Side-chain changes in a nanobody modelled against a helix-hairpin-helix protein

A site that combines an exposed strand edge, nonpolar side chains and scattered charges poses a mixed chemical problem. A binder must replace the water around the polar groups it buries while fitting closely over the hydrocarbon beside them. Such a site was examined here on a helix-hairpin-helix domain-containing protein from Gammaproteobacteria, possibly one domain of a longer chain, with a nanobody (VHH) as the binder. All structures and binding effects were computed rather than measured, and only experiments could confirm them.

Target sequence: MAAKTQVDINKADAATLALALDGVGMAKAQDIVAHREKIGEFKSLEDLEQVRGIGPATIARNRDKILILPKE

Starting nanobody sequence: QVQLVESGGGVVQPGRSLRLSCAASGSLSSFEYIGWYRQAPGKQRELVASIRVSSGKINYADSVKGRFTISRDNSKNTMYLQMNSLKPEDTAVYYCYAISYDSGNPLPGLFSTYWGQGTQVTVSS

Computed backbone of the complex, before any changes:
């Protein structure tokens, strides 16, 4: 099977998130990083909806690009 | 390019056990993470178990702790998921996966992922 490039939503910095995710610019990427640092790591794709400007459509467009890994 | 092939799925009654296998065409020791995901009908994919290859640290989803055991045999490039005390909610397609840093762009958190095609596990009376 062909490899897919995915981004770990709990590890990648804002620049990497903005590069990797469709419809997520630097401002939204910074909000993602701020959320995981302030509130806690994401446990599911649904947790991303708590970030301003990220809704079901953005998550659906990026579902195959998002990887959620356990913290170390 | 690495290929992953799952086997061992089937239909079993609640309380029974199954052992899933995942054979890799390349070395499992070359990856950052290896493990298992599952996806039940109408639900998003859920991490079941993972091994961080460098440390050997294993992580399980809360829903399977104490019942499932991930292991590997590097000489056979194969990993396993022993599933004991199966419940109807364990019904899902189980995928093995392997993760390496993206070779073209070595940024933290950016990975190349490889997935098997999945094996069905159905727990039903």
């Amino acid at each position: 099977m062909a490899a897919k490039t995915q981004v770990d939503i709990n590890k990648a910095d804002a620049a990497t998130l903005a590069l990797a995710l469709d419809g997520v610019g630097m401002a939204k990427a910074q909000d993602i990083v701020a959320h995981r640092e302030k509130i806690g790591e994401f446990k599911s794709l649904e947790d991303l909806e708590q970030v301003r400007g990220i809704g079901p459509a953005t998550i659906a467009r990026n579902r195959d690009k998002i990887l959620i890994l356990p913290k170390e | 390019q690495v290929q992953l092939v799952e086997s061992g799925g089937g239909v079993v009654q609640p309380g029974r056990s199954l052992r899933l296998s995942c054979a890799a065409s390349g070395s499992l020791s070359s990856f950052e993470y290896i493990g298992w995901y599952r996806q039940a009908p109408g639900k998003q994919r859920e991490l079941v178990a993972s091994i961080r290859v460098s440390s050997g640290k294993i992580n399980y989803a809360d829903s399977v702790k104490g019942r499932f055991t991930i292991s590997r045999d590097n000489s056979k490039n194969t990993m396993y998921l022993q599933m004991n005390s199966l419940k109807p909610e364990d019904t899902a397609v189980y995928y093995c996966y392997a993760i390496s840093y993206d070779s073209g762009n070595p940024l933290p958190g950016l990975f190349s992922t490889y997935w098997g095609q999945g094996t069905q596990v159905t727990v039903s009376s």

Residues were numbered sequentially along each chain, without an antibody numbering scheme. In the starting model, the binder's third complementarity-determining loop (CDR3) ran along target strand residues K4 to Q6, while CDR1, CDR2 and the framework met the target's C-terminal stretch, L67 to E72. Each variant was made from the running best and compared with it, beginning with the starting design. All mutations were in the binder.

The first variant combined L110->M and F111->T in CDR3. L110 had rested against target T5, V7 and T16, while F111 had paired backbones with target Q6 and covered D8, L67 and L69. Upon these mutations, the complex was predicted to form far more readily, and the variant became the running best. M110 lay against target Q6, V7 and T16. T111 kept the pairing and the L67 contact and added a hydrogen bond to the Q6 backbone. Binder Y101 now reached target D8 and K11, and binder S50 met target P70, although binder D102 and T113 gave up some contacts. A small polar residue may suit the strand edge better than a bulky ring, but neither mutation could be credited separately.

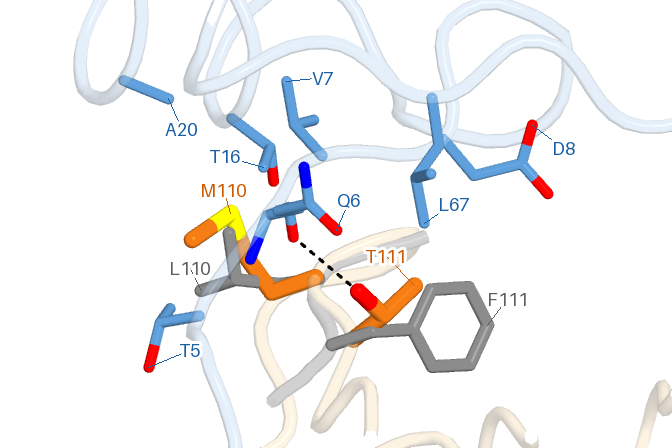
Close-up of F111->T and L110->M with target T5 to D8, T16, A20 and L67, showing old side chains in gray, new ones in orange and target residues in blue. Here and below, any dashes link polar atoms that lie close in one sampled model; the text counts only contacts that most of the models share.

T113->V changed a CDR3 residue that had paired backbones with target K4, hydrogen-bonded to Q6 and touched L67. With this mutation, the modelled hold on the target loosened, and threonine was retained. V113 kept the pairing and leaned on Q6, but lost the bond to it and the L67 contact. Valine has nearly the shape of threonine without its hydroxyl, so that group probably helped in this setting.

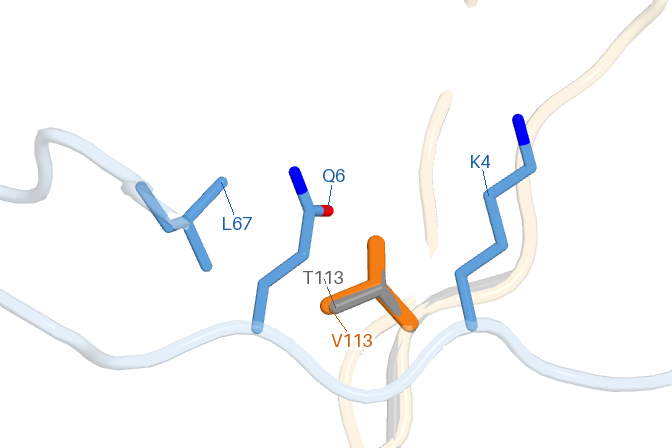
Close-up of T113->V with target K4, Q6 and L67.

I99->L and Y114->I were made together in CDR3, where I99 had contacted target L67 and L69, and Y114 had covered target A2 and A3. The predicted grip of this variant loosened, and it was set aside. L99 reached only L69 and I114 only A3, though binder M110 gained target A20. Either reduction in nonpolar coverage could have been responsible.

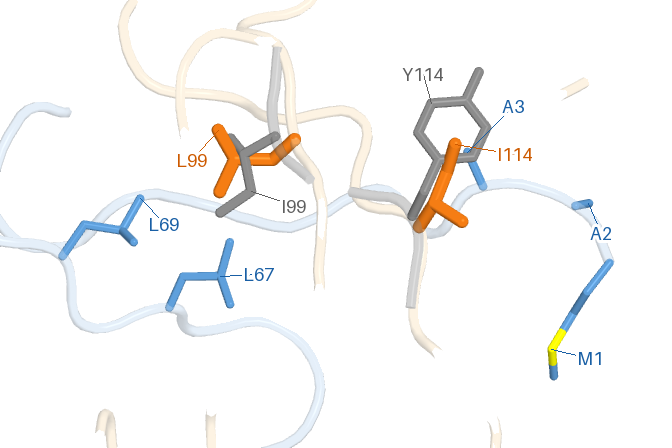
Close-up of I99->L and Y114->I with target M1, A2, A3, L67 and L69.

Y33->F removed the hydroxyl from a CDR1 tyrosine that had lain on target P70 and hydrogen-bonded to its backbone. For this variant, binding was expected to be stronger than the running best's, and the mutation was carried forward. F33 contacted both target L69 and P70, and binder R52 gained a hydrogen bond to the backbone of target K71. Without its polar tip, the ring may have settled more easily on this nonpolar surface.

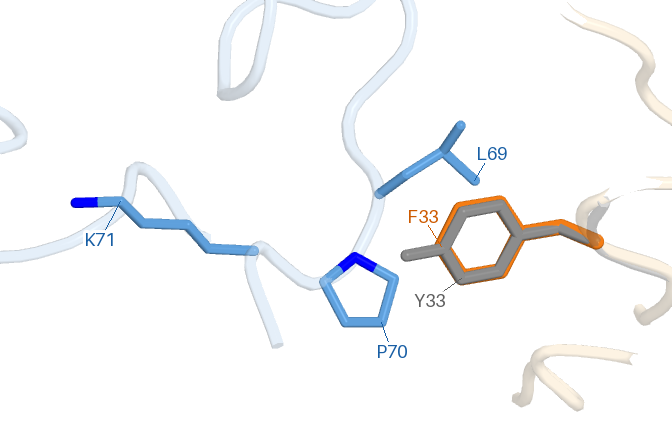
Close-up of Y33->F with target L69, P70 and K71.

Y101->R was combined with P106->S in CDR3. Y101 had hydrogen-bonded to target D8 and lain against D8 and K11, whereas P106 had had no steady partner. Upon these mutations, the modelled complex formed less readily, and neither was kept. Neither new residue engaged the target steadily. Binder E32 formed a salt bridge with target K11, but binder L47 left target P70. Positive charge near K11 or a looser loop without proline might have contributed, though the contacts did not settle the cause.

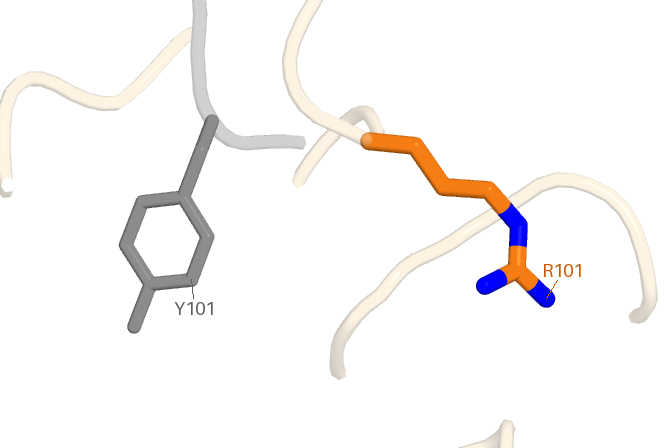
Close-up of Y101->R, with the old binder laid onto the new pose and no target residue near enough to be drawn.

I99->V shortened the CDR3 side chain facing target L67 and L69 by one carbon. With this mutation, the computed hold on the target tightened, giving a new running best. V99 still touched both leucines, and L67 gained binder Y37 as a neighbour while losing binder T113. The compact, β-branched valine plausibly let the surrounding residues fit more closely around the leucine pair.

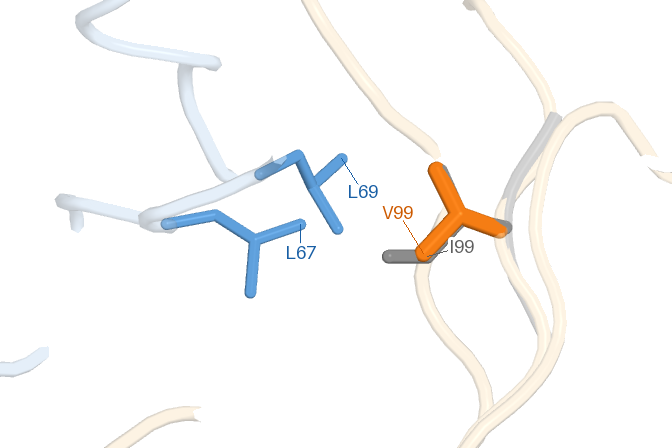
Close-up of I99->V with target L67 and L69.

The next variant carried Y101->N and G109->P in CDR3. Y101 had engaged target D8 and K11, and G109 had made a backbone-to-backbone hydrogen bond with D8. The predicted grip of this variant loosened greatly, and it was dropped. Its position on the target was too uncertain for contacts to be assigned. Proline lacks an amide hydrogen and restricts the backbone, making it a likely cause, although it was not tested alone.

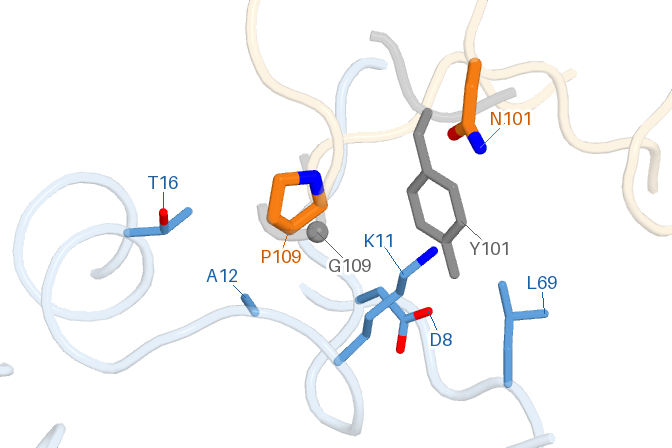
Close-up of G109->P and Y101->N with target D8, K11, A12, T16 and L69.

K57->R in CDR2 was paired with T113->V. K57 had only grazed target E72, while T113 had been bonded to the backbone of target K4 and to Q6. For this variant, binding was expected to be on par with the running best's, which stayed in place. R57 lay against E72, and V113 again kept the K4 pairing but lost the Q6 bond. The arginine might have offset that loss, or the hydroxyl might have mattered less in this later design.

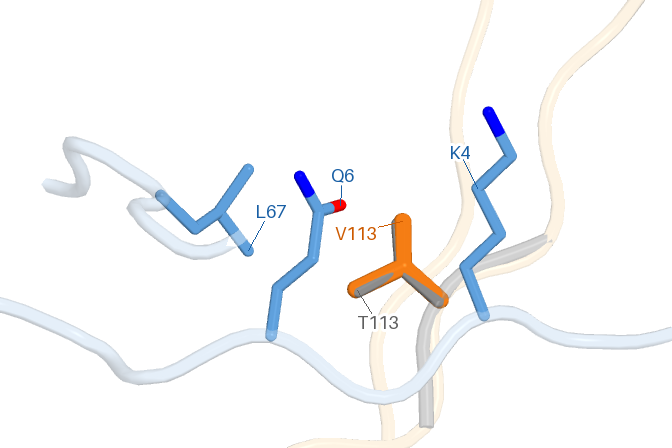
Close-up of T113->V with target K4, Q6 and L67.

V53->T added polarity at a CDR2 position with no steady target contact. Upon this mutation, the complex was predicted to form about as readily, and valine was kept. T53 also stayed clear of the target, as might be expected of a similarly shaped residue outside the interface.

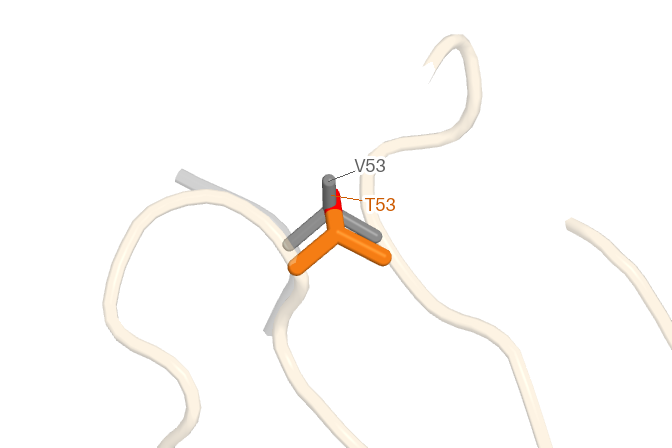
Close-up of V53->T, with no target residue near enough to be drawn.

Y97->M replaced an aromatic ring at the base of CDR3 that had rested on target L69. With this mutation, the modelled hold loosened, and the running best was unchanged. M97 contacted target L67 instead. Binder R52 traded its bond to the target K71 backbone for a salt bridge with E72, and binder S50 lost target P70. A flexible chain may have supported L69 less well than a flat ring, and the new charge pair apparently did not compensate.

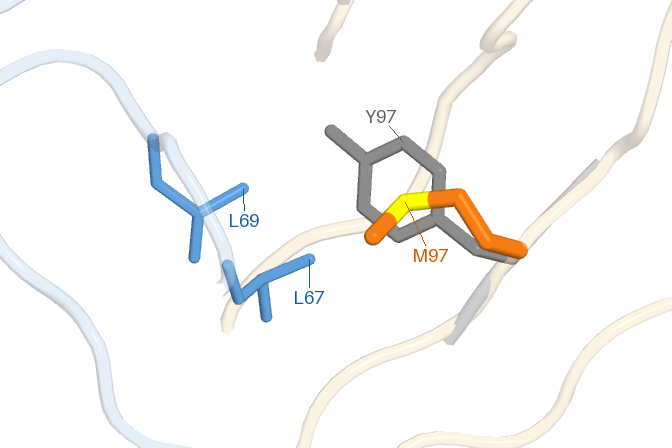
Close-up of Y97->M with target L67 and L69.

Y101->A removed the CDR3 ring and hydroxyl that had met target D8 and K11. The computed grip of this variant neither tightened nor loosened appreciably, and tyrosine was retained. A101 made no steady contact and binder V99 lost target L67, but binder E32 formed a salt bridge with K11. The tyrosine thus seemed dispensable, perhaps because its contacts added little or because E32 partly replaced them.

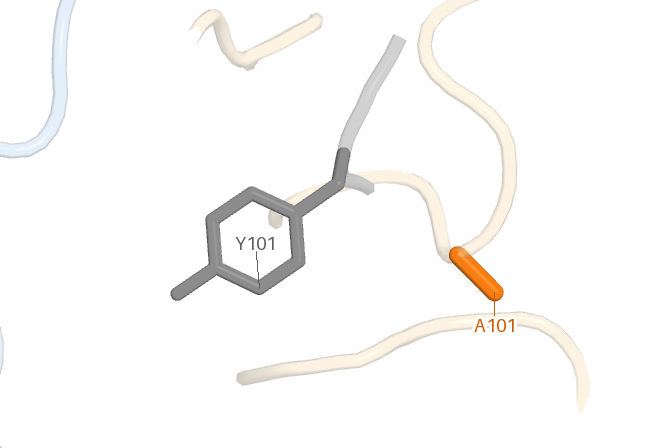
Close-up of Y101->A, with the old binder laid onto the new pose and no target residue near enough to be drawn.

R52->P in CDR2 was combined with T111->V in CDR3. R52 had hydrogen-bonded to the backbone of target K71, and T111 had bonded to the backbone of target Q6 and touched L67. For this variant, binding was expected to be weaker than the running best's, and it was not pursued. P52 scarcely reached target E72. V111 kept the backbone pairing and leaned on Q6, but lost the additional bond and the L67 contact. Both mutations removed polar groups that had served the target backbone, so either could have contributed.

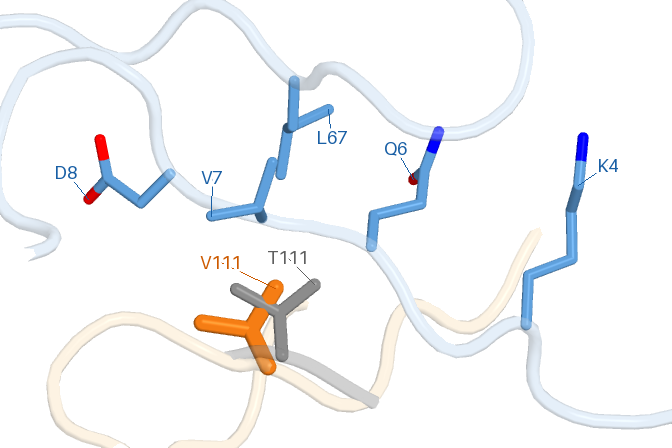
Close-up of T111->V with target K4, Q6, V7, D8 and L67.

L107->Q placed an amide on a CDR3 side chain that had lain against T16 in a target helix. Upon this mutation, the modelled complex formed about as readily, and leucine remained. Q107 made the same contact, suggesting that this spot did not demand a purely nonpolar partner.

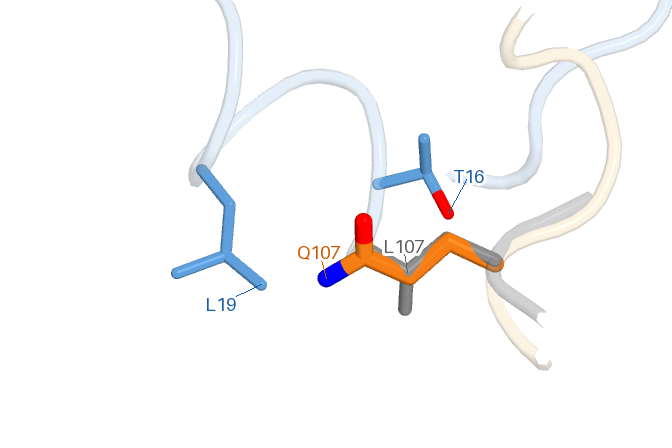
Close-up of L107->Q with target T16 and L19.

V99->Y and T111->S were introduced together in CDR3. V99 had touched target L67 and L69, and T111 had bonded to the target Q6 backbone and touched L67. With these mutations, the predicted hold loosened greatly, and both were discarded. No reliable bound arrangement emerged. Tyrosine may have crowded a space that suited valine, although a contribution from the serine could not be excluded.

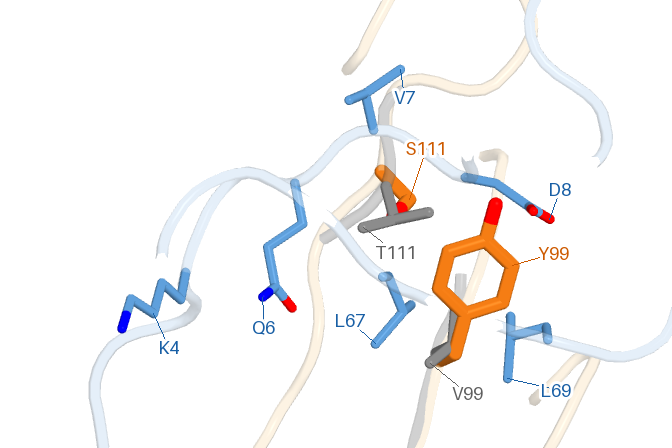
Close-up of T111->S and V99->Y with target K4, Q6, V7, D8, L67 and L69.

Y101->Q exchanged the CDR3 tyrosine beside target D8 and K11 for a flexible amide. The modelled grip of this variant was essentially unaltered, and the running best stood. Q101 found no steady partner, binder P108 lost target D13 and T16, and binder E32 again paired with K11. As with alanine, the tyrosine's contacts appeared replaceable.

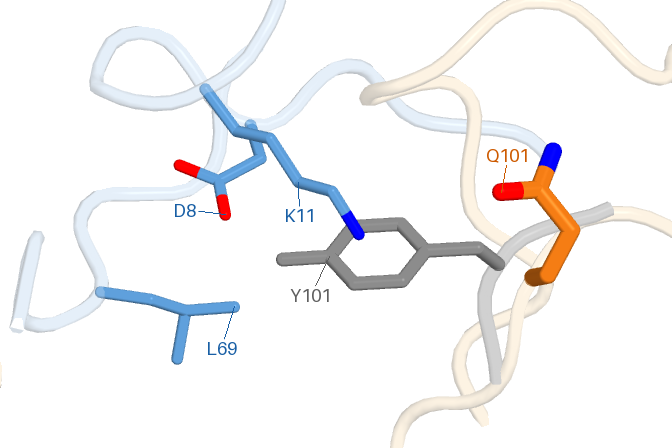
Close-up of Y101->Q with target D8, K11 and L69.

Y101->L was paired with T111->S, altering the CDR3 residues that had met target D8 and K11, and target Q6 and L67, respectively. For this variant, binding was expected to be weaker than the running best's, and it was set aside. L101 had no steady contact, and the bridge from binder E32 to K11 reappeared. S111 preserved the bonds to Q6, but both it and binder V99 lost L67. Since position 101 had tolerated alanine and glutamine, the missing threonine methyl was a plausible, though unisolated, cause.

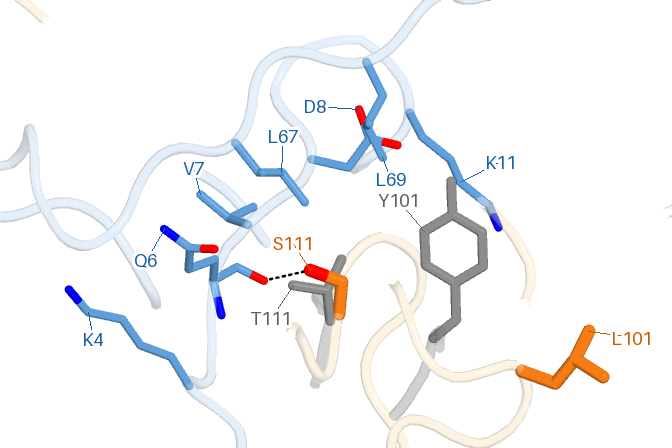
Close-up of T111->S and Y101->L with target K4, Q6, V7, D8, K11, L67 and L69.

R52->Y replaced the CDR2 arginine that had hydrogen-bonded to the backbone of target K71. Upon this mutation, the complex was predicted to form far less readily, and arginine was kept. Y52 bonded to the target P70 backbone and lay against P70 and E72, and binder S55 and T113 also gained contacts. In the framework, however, binder Y37 lost target L67 and I68, and binder Q44 lost target L45. The rigid ring may have shifted the binder, winning local contacts at the expense of the wider fit.

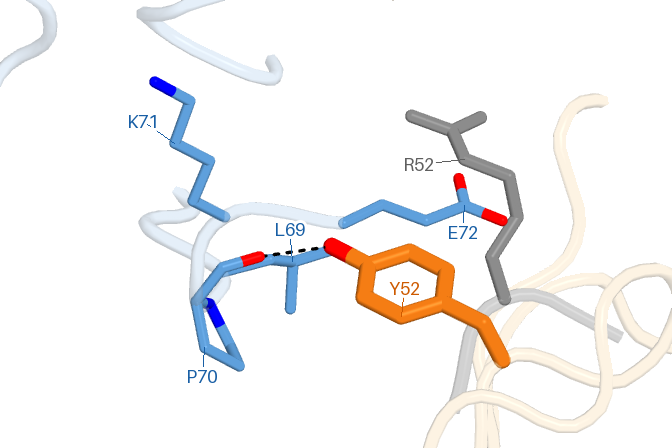
Close-up of R52->Y with target L69, P70, K71 and E72.

G109->Y put a large side chain on the CDR3 glycine whose backbone had bonded to that of target D8. With this mutation, the computed hold loosened greatly, and glycine was retained. Y109 lay on target L67 and L69 and no longer bonded to D8, while binder Y37, R52 and Y101 each lost contacts. Together with the proline-containing variant, this suggested that pairing with D8 depended on glycine's small size or backbone freedom.

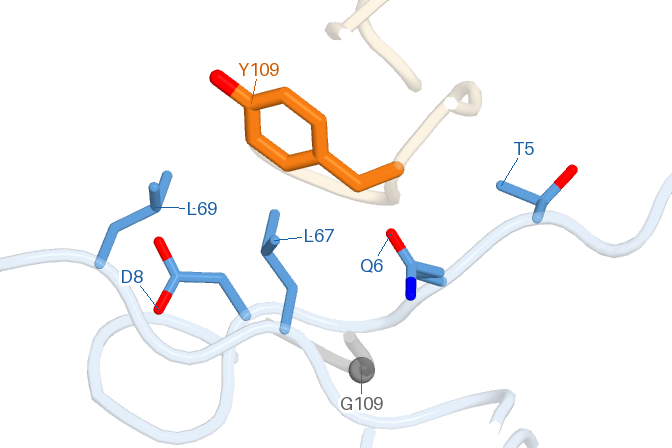
Close-up of G109->Y with target T5, Q6, D8, L67 and L69, with the old binder laid onto the new pose.

S50->N enlarged a CDR2 residue that had sat against target P70. The predicted grip of this variant loosened, and serine was kept. N50 still touched P70 and binder R52 gained a bond to its backbone, but binder L47 no longer reached it. The larger amide probably disturbed the close fit around the proline.

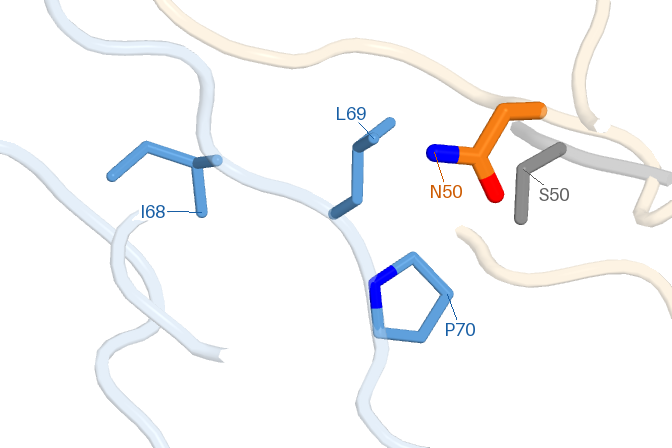
Close-up of S50->N with target I68, L69 and P70.

The best design overall carried Y33->F, I99->V, L110->M and F111->T. Its interface was modelled with confidence, and it was predicted to bind far better than the starting nanobody.

Final nanobody sequence: QVQLVESGGGVVQPGRSLRLSCAASGSLSSFEFIGWYRQAPGKQRELVASIRVSSGKINYADSVKGRFTISRDNSKNTMYLQMNSLKPEDTAVYYCYAVSYDSGNPLPGMTSTYWGQGTQVTVSS

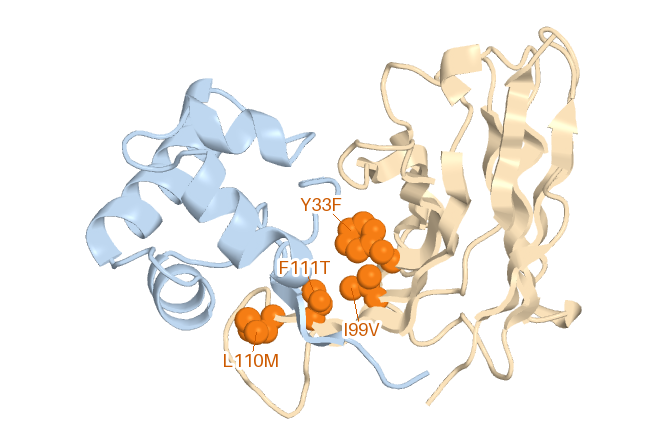
The whole final complex, with the target in pale blue, the binder in pale orange and side chains that differ from the start as orange spheres.

Along target K4, Q6 and D8, the predictions favored a CDR3 able to pair backbone with backbone. This meant glycine at binder position 109 and threonine at 111 and, less decisively, 113, with M110 covering target V7 and T16. Over target L67, L69 and P70, they favored closely fitted packing from a compact valine at binder position 99, aromatic rings at 33 and 97, and a small serine at 50, supported by framework Y37 and L47. Arginine was preferred at binder position 52, where it reached the target K71 backbone. Binder positions 53, 101 and 107 tolerated some substitutions without predicted gain.

The changes to avoid, according to the predictions, were added bulk at binder positions 50 and 109, and probably 99, loss of the ring at 97, tyrosine at 52, and probably proline at 109 or loss of either threonine's hydroxyl. New contacts were not enough when they displaced the backbone bonds or the packing around the target's leucines and proline.